Q: What surface does this 85-residue minibinder cover on its target, a bacterial type-4 uracil-DNA glycosylase?

The target sequence: MSKSDLSQPNISEQLCNCLEPCSKVVVGRGNPSAHLMLVGEAPGAKEELLGKPFVGRSGKVLDNLLEVVGIDHQKDIYICNVMKSRPPNNRRPTRAEIAKHLPWLVHQIKLVKPFVIVLAGATALETFLEIKTKITVLRGTWQNWRGIAVMPIFHPSYLLRNPSNAKGSPLELTRSDLFEVRKRMETYQIL

The starting binder: SLSAKELVKIFLEEGPGAVDKFDFSIEEYEAIEEELRKQAKKRMKELEKNGLAEYKLQVRNQFADVYQAVSKAKEKKKEKEAAAQ

Backbone model:
Amino acid sequence: MSKSDLSQPNISEQLCNCLEPCSKVVVGRGNPSAHLMLVGEAPGAKEELLGKPFVGRSGKVLDNLLEVVGIDHQKDIYICNVMKSRPPNNRRPTRAEIAKHLPWLVHQIKLVKPFVIVLAGATALETFLEIKTKITVLRGTWQNWRGIAVMPIFHPSYLLRNPSNAKGSPLELTRSDLFEVRKRMETYQIL
Amino acid sequence: SLSAKELVKIFLEEGPGAVDKFDFSIEEYEAIEEELRKQAKKRMKELEKNGLAEYKLQVRNQFADVYQAVSKAKEKKKEKEAAAQ
């Protein structure tokens, strides 16, 4: 799988032959040559339909947050999920399902070669760090995964249910976390 | 008084938290930032030359952690001096 395949619908058939019918596989979007990567939980209905991650309502929240902090969602980031297909009834994926999909996620990381991975939500956090510490404690703190800097943030779907822009709100905290990510990416450019 | 090179060595060895033990002038913070940039570039070239490119990201993160701590302390110093005006 080449970098061009990370955004192509036809790479979905290679995954489908191992996992799911091709029409259900969602690989990623944005720029696979960017050194910033975001990993969410799983595709929803709109993502499955359009073949792209984060294109529903929570995806619009994510895109707006990236824009506000100065991250161009088309140029500056590669976006995907732990799961490459939609779980039945949009339920949270099981550990076994995650394990089945994980080799593909690892392969995407090797192709993108990110300096920073943003982990959006508890499922992504638990997949990478294999710890019991909750997203509410770890969000906004730099973590390390195989030498890669990792920033846990709230999942954008949580922000939909908690839309306040007040000081200390989930939305404000997530904006702050992403601003720290942007600053880190700028630091890499000048080092 | 310690040179920028000596300070960078301390910060890389002890970690970014060591930066908070010092209170430098803005000019001194800028000198430390410049030294970090120079050493990071040199270290990346050395890793590549020695066939150790797989360690570049980890080493780059060590420099980035220290650089961000220094930059944050510098900005805090600028804010403090601006408020005193």

A: It covers a helix near the target's C-terminus, with a neighbouring strand and loops, using its own third and fourth helices. All structures and effects on binding here are computed, not measured. Each design is compared with its parent, the best design up to that point.

Q: Is replacing the binder's Leu52 with Lys deleterious to binding?

A: No, it is predicted to be advantageous, and this design becomes the parent. Neither residue makes a lasting contact from this fourth-helix position, so the interface does not explain the gain.

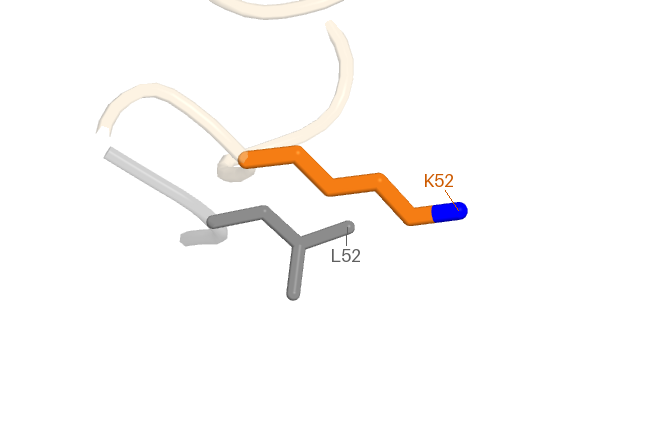
Leu52 to Lys, with the old side chain gray and the new one orange; target residues, blue in these close-ups, are too distant to appear. These views use one predicted model apiece and draw its polar contacts as dashes; only those that persist from model to model count as bonds in the text.

Q: Does the Asn61 to Gln variant show enhanced affinity?

A: No, predicted affinity is diminished. Asn61, in the fourth helix, hydrogen bonds to the target's Arg184, Tyr188 and Gly147 backbone. Gln keeps these bonds and adds the Phe115 backbone, so its extra length may simply fit less comfortably.

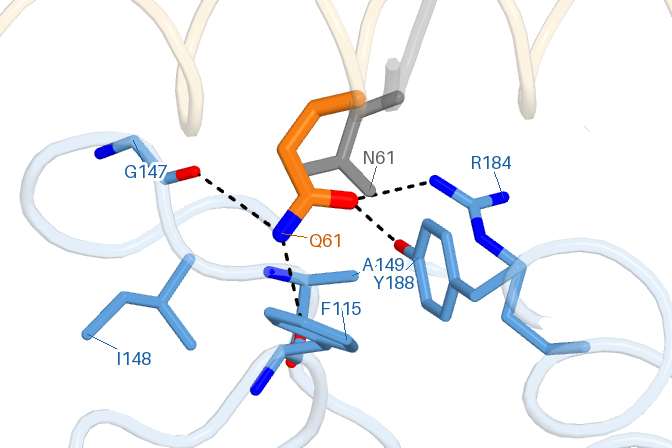
Asn61 to Gln, with target Phe115, Gly147, Arg184 and Tyr188.

Q: Is the binder worse after Ala31 to Lys?

A: No, it is predicted to bind about the same. This third-helix position stays off the target. A salt bridge appears between binder Lys72 and target Glu180, without evident benefit.

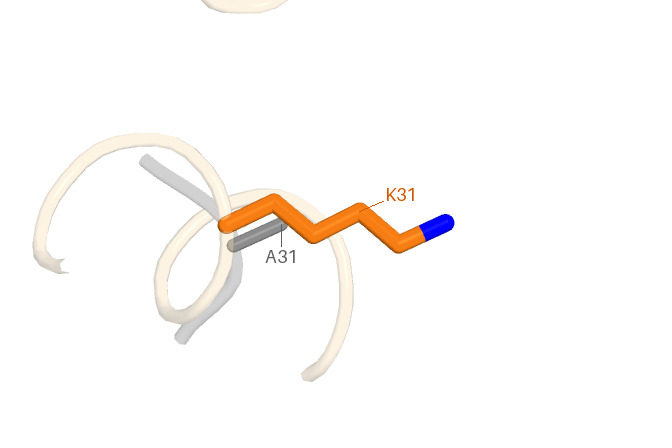
Ala31 to Lys, with no target residue close enough to draw.

Q: Is complex formation favoured or disfavoured by Lys41 to Phe?

A: Disfavoured, in the prediction. From the third helix, Lys41 grazes the target's Ile190 and Leu191. Phe only brushes Leu191, so the charge is lost and the ring finds little to cover.

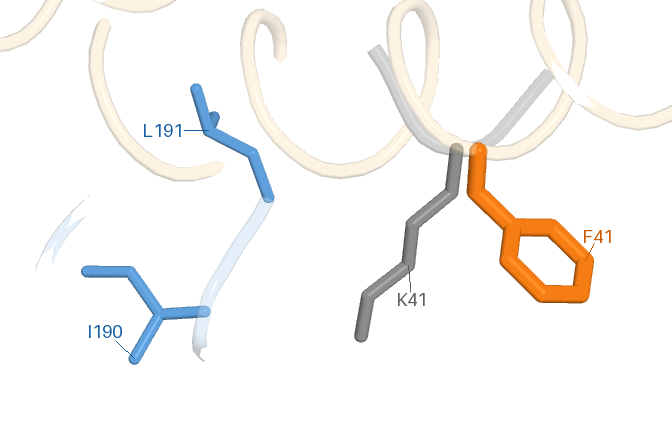
Lys41 to Phe, beside target Ile190 and Leu191.

Q: Does Gln68 to Ala harm binding?

A: Yes, it is predicted to be deleterious. Gln68, in the fourth helix, hydrogen bonds to target Arg184 and lies against both it and Thr187. Ala is too short for either role, which probably explains the loss.

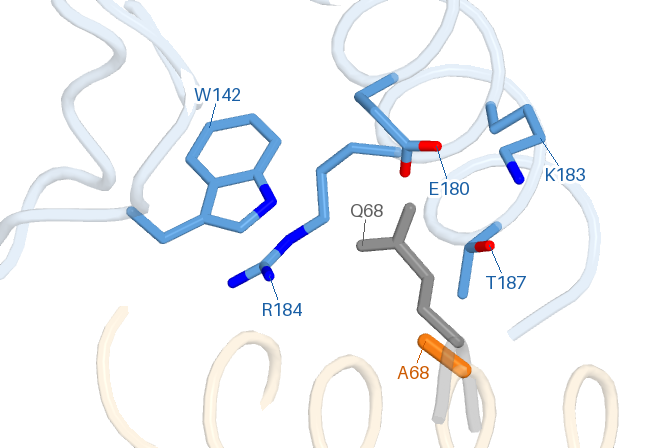
Gln68 to Ala, with target residues including Arg184 and Thr187.

Q: Does Arg37 to Lys enhance affinity over the parent?

A: No, computed affinity is comparable. Both long, positive side chains reach from the third helix to rest on target Ile190.

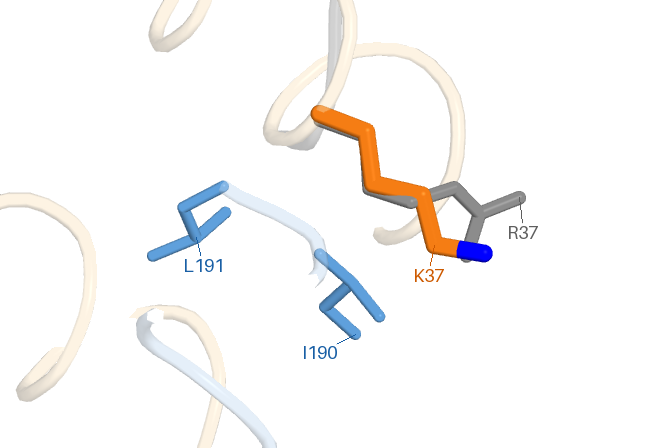
Arg37 to Lys, beside target Ile190 and Leu191.

Q: Does the binder bind worse after Asn61 to Tyr?

A: Yes, far worse in the model. Tyr touches target Ala149 and Tyr188 and bonds to the Phe115 and Ala149 backbones, but gives up the hydrogen bonds to Gly147, Arg184 and Tyr188. Binder Ala64 also loses contact with Arg184. Together with Gln, this suggests a site suited to a small polar residue.

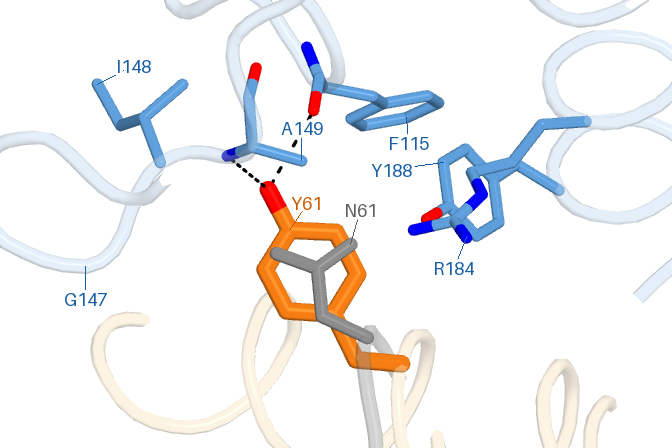
Asn61 to Tyr, with target Phe115, Gly147, Ala149, Arg184 and Tyr188.

Q: Is the complex favoured or disfavoured by Tyr67 to Trp?

A: Neither; predicted formation is unaffected. Tyr67, in the fourth helix, covers the target's Thr187 and Leu191. Trp also reaches Ile190, but either ring seems sufficient.

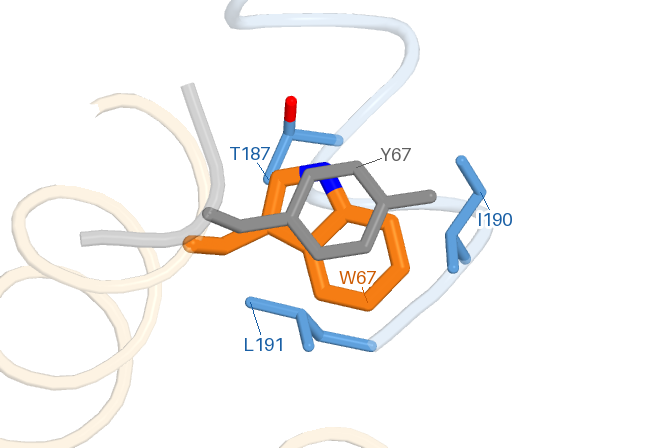
Tyr67 to Trp, against target Thr187, Ile190 and Leu191.

Q: Is Lys41 to Arg deleterious?

A: No, it is expected to be neutral. Arg keeps the charge and trades Lys's glancing contacts for a hydrogen bond to the target's Ile190 backbone. Such a bond at an exposed edge may be worth little.

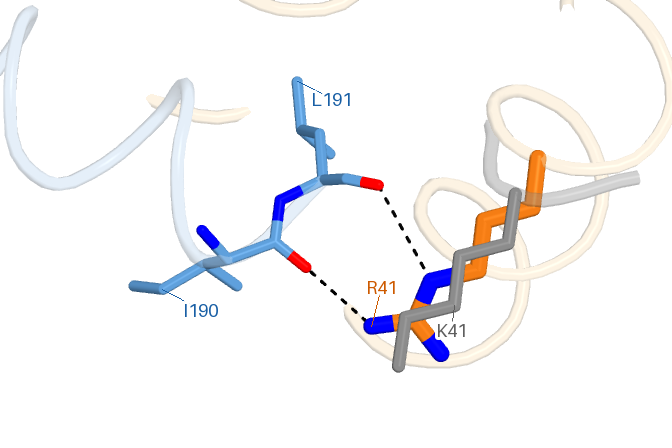
Lys41 to Arg, beside target Ile190 and Leu191.

Q: Do Ala18 to Glu and Arg37 to Lys together enhance affinity?

A: No, modelled affinity is diminished. Lys37 still meets target Ile190, and position 18, in the second helix, has no lasting target contact either way. Since Lys37 alone is neutral, suspicion falls on Glu18 or the combination, though the contacts offer no reason.

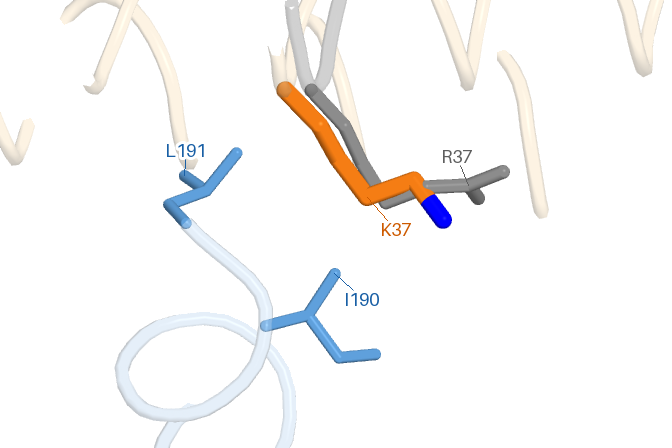
Arg37 to Lys, near target Ile190 and Leu191.

Q: Is the binder worse with Arg37 to Phe and Arg60 to Val?

A: Yes, it is predicted to bind far worse. Phe37 keeps the contact with target Ile190. In the fourth helix, Val60 touches Tyr188, as Arg does, and adds Leu191. However, binder Ala64 loses Tyr188 and Tyr67 loses Leu191. Val is poorly suited to helices and might unsettle this one, but neither replacement can be singled out.

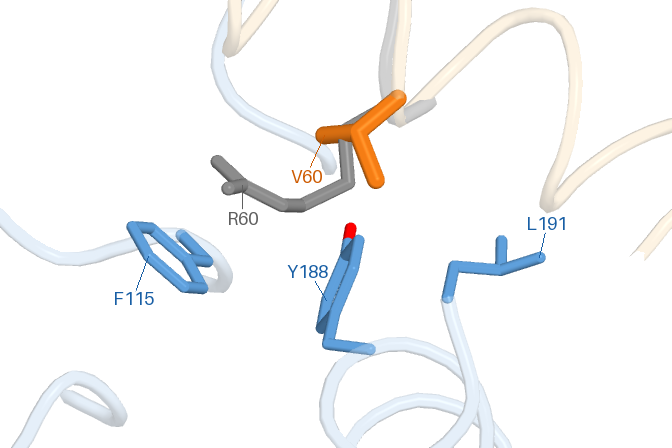
Arg60 to Val, with target Phe115, Tyr188 and Leu191.

Q: Is complex formation favoured by Glu34 to Lys with Arg37 to Leu?

A: No, it is computed to be disfavoured. Position 34, in the third helix, stays off the target, and Leu37 still meets Ile190. Binder Phe63 gains contact with Leu191 while Tyr67 loses it, and Asn61 loses its hydrogen bond to Arg184. That rearrangement may be the cost, and either replacement could cause it.

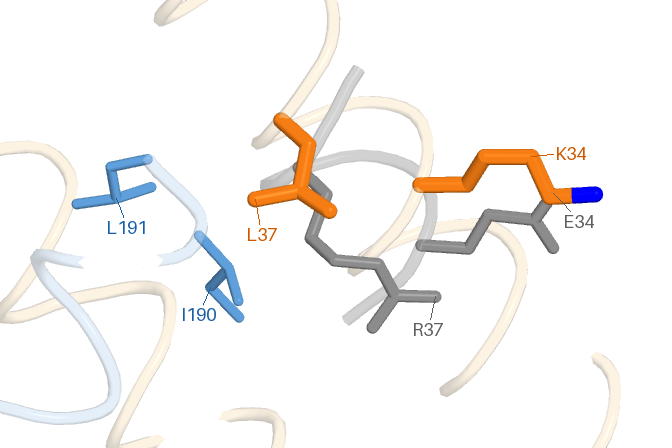
Arg37 to Leu and Glu34 to Lys, with target Ile190 and Leu191.

Q: Is Lys41 to Tyr deleterious to binding?

A: Yes, according to the prediction. Even Lys's light touch on target Ile190 and Leu191 disappears. With Phe also worse and Arg neutral, this position seems to prefer a flexible, positive side chain to a ring.

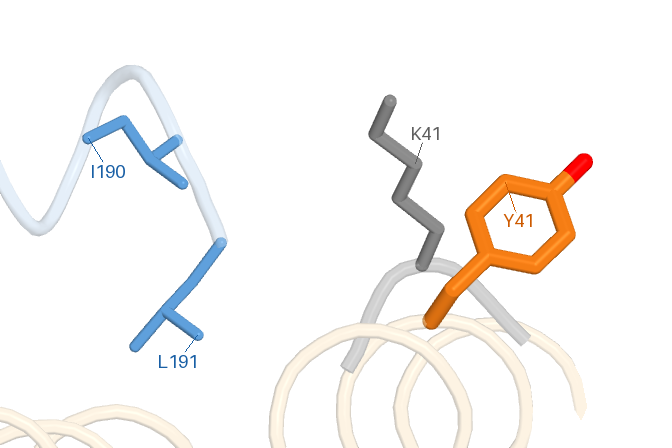
Lys41 to Tyr, near target Ile190 and Leu191.

Q: Does the design with Gln39 to Glu and Arg60 to Leu show enhanced affinity?

A: Yes, predicted affinity is enhanced, and both replacements pass into the new parent. Position 39, in the third helix, has no lasting target contact. Leu60 keeps target Tyr188 and adds Leu191, while binder Ala64 loses Tyr188 and the Lys72 salt bridge to Glu180 appears.

Leu plausibly suits these hydrophobic neighbours, and it favours helices more than Val, which touches the same residues. Still, neither replacement is tested alone, so the credit belongs to the pair.

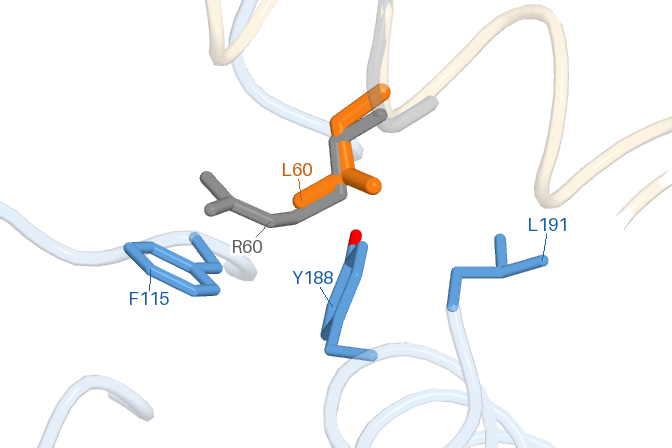
Arg60 to Leu, with target Phe115, Tyr188 and Leu191.

Q: Is the binder worse than this parent after Leu57 to Ile?

A: No, it is predicted to bind better and becomes the parent. Leu57, in the fourth helix, touches the target's Phe115, Gly147 and Ile148; Ile lies against Lys113 and Phe115. Binder Leu60 now reaches Phe115 too, and Asn61 gains hydrogen bonds to the Phe115 backbone and, through its own backbone, to Arg184. The different branching may let the helix settle more snugly.

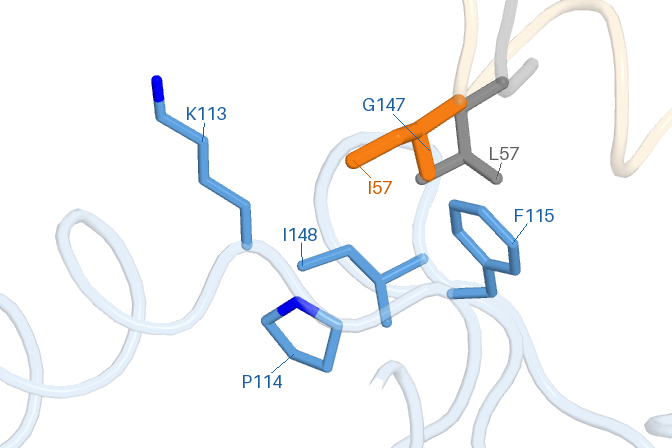
Leu57 to Ile, with target Lys113, Phe115, Gly147 and Ile148.

Q: Is complex formation favoured or disfavoured by Ala64 to Gly?

A: Strongly disfavoured, in the model. Ala64 sits against the target's Arg184 and Tyr188, whereas Gly only skims these, Thr187 and Leu191. Binder Asn61 also loses its hydrogen bonds to Arg184 and the Phe115 backbone. Removing the methyl group probably leaves a gap and loosens the fourth helix.

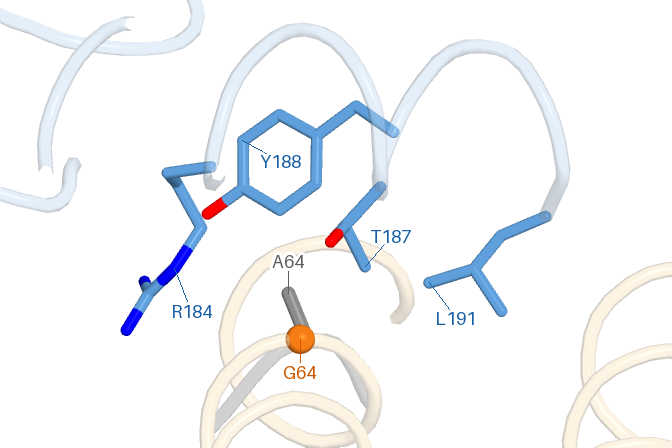
Ala64 to Gly, with target Arg184, Thr187, Tyr188 and Leu191.

Q: Which design is best overall?

A: The one combining Gln39 to Glu, Leu52 to Lys, Leu57 to Ile and Arg60 to Leu. It is predicted to bind far better than the starting binder, with a confidently modelled interface.

Its sequence: SLSAKELVKIFLEEGPGAVDKFDFSIEEYEAIEEELRKEAKKRMKELEKNGKAEYKIQVLNQFADVYQAVSKAKEKKKEKEAAAQ

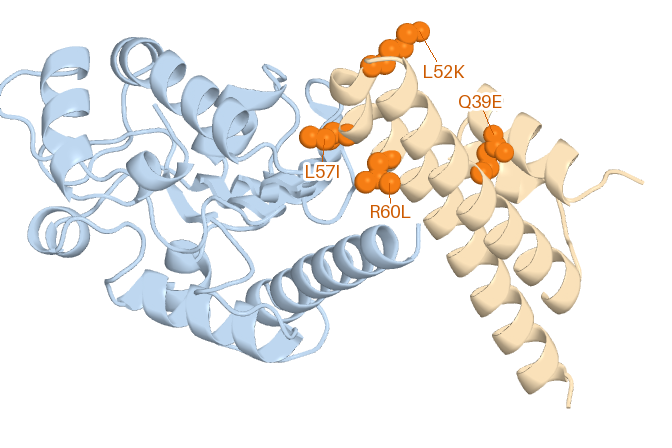
The final complex, with the target pale blue, the binder pale orange and side chains that differ from the start as orange spheres.

Q: What does this target want from a binder?

A: The predictions favour a helix that pairs polar contacts around the target's Arg184 with hydrophobic cover for Phe115, Tyr188 and Leu191. On the binder, that means compact Asn61 for hydrogen bonding, Ala64 for a close fit, and Gln68 reaching Arg184. Asp65 forms a salt bridge to Arg184, though it is never varied.

Around these, the predictions favour Ile57, Leu60 (as tested with Glu39), and Tyr or Trp at 67. Lys or Arg serves at 37 and 41, and Lys beats Leu at 52, away from the interface. They argue against larger residues at 61, Gly at 64, Ala at 68, rings at 41, and the tested pairs that put Phe or Leu at 37. An added contact alone does not ensure better predicted binding.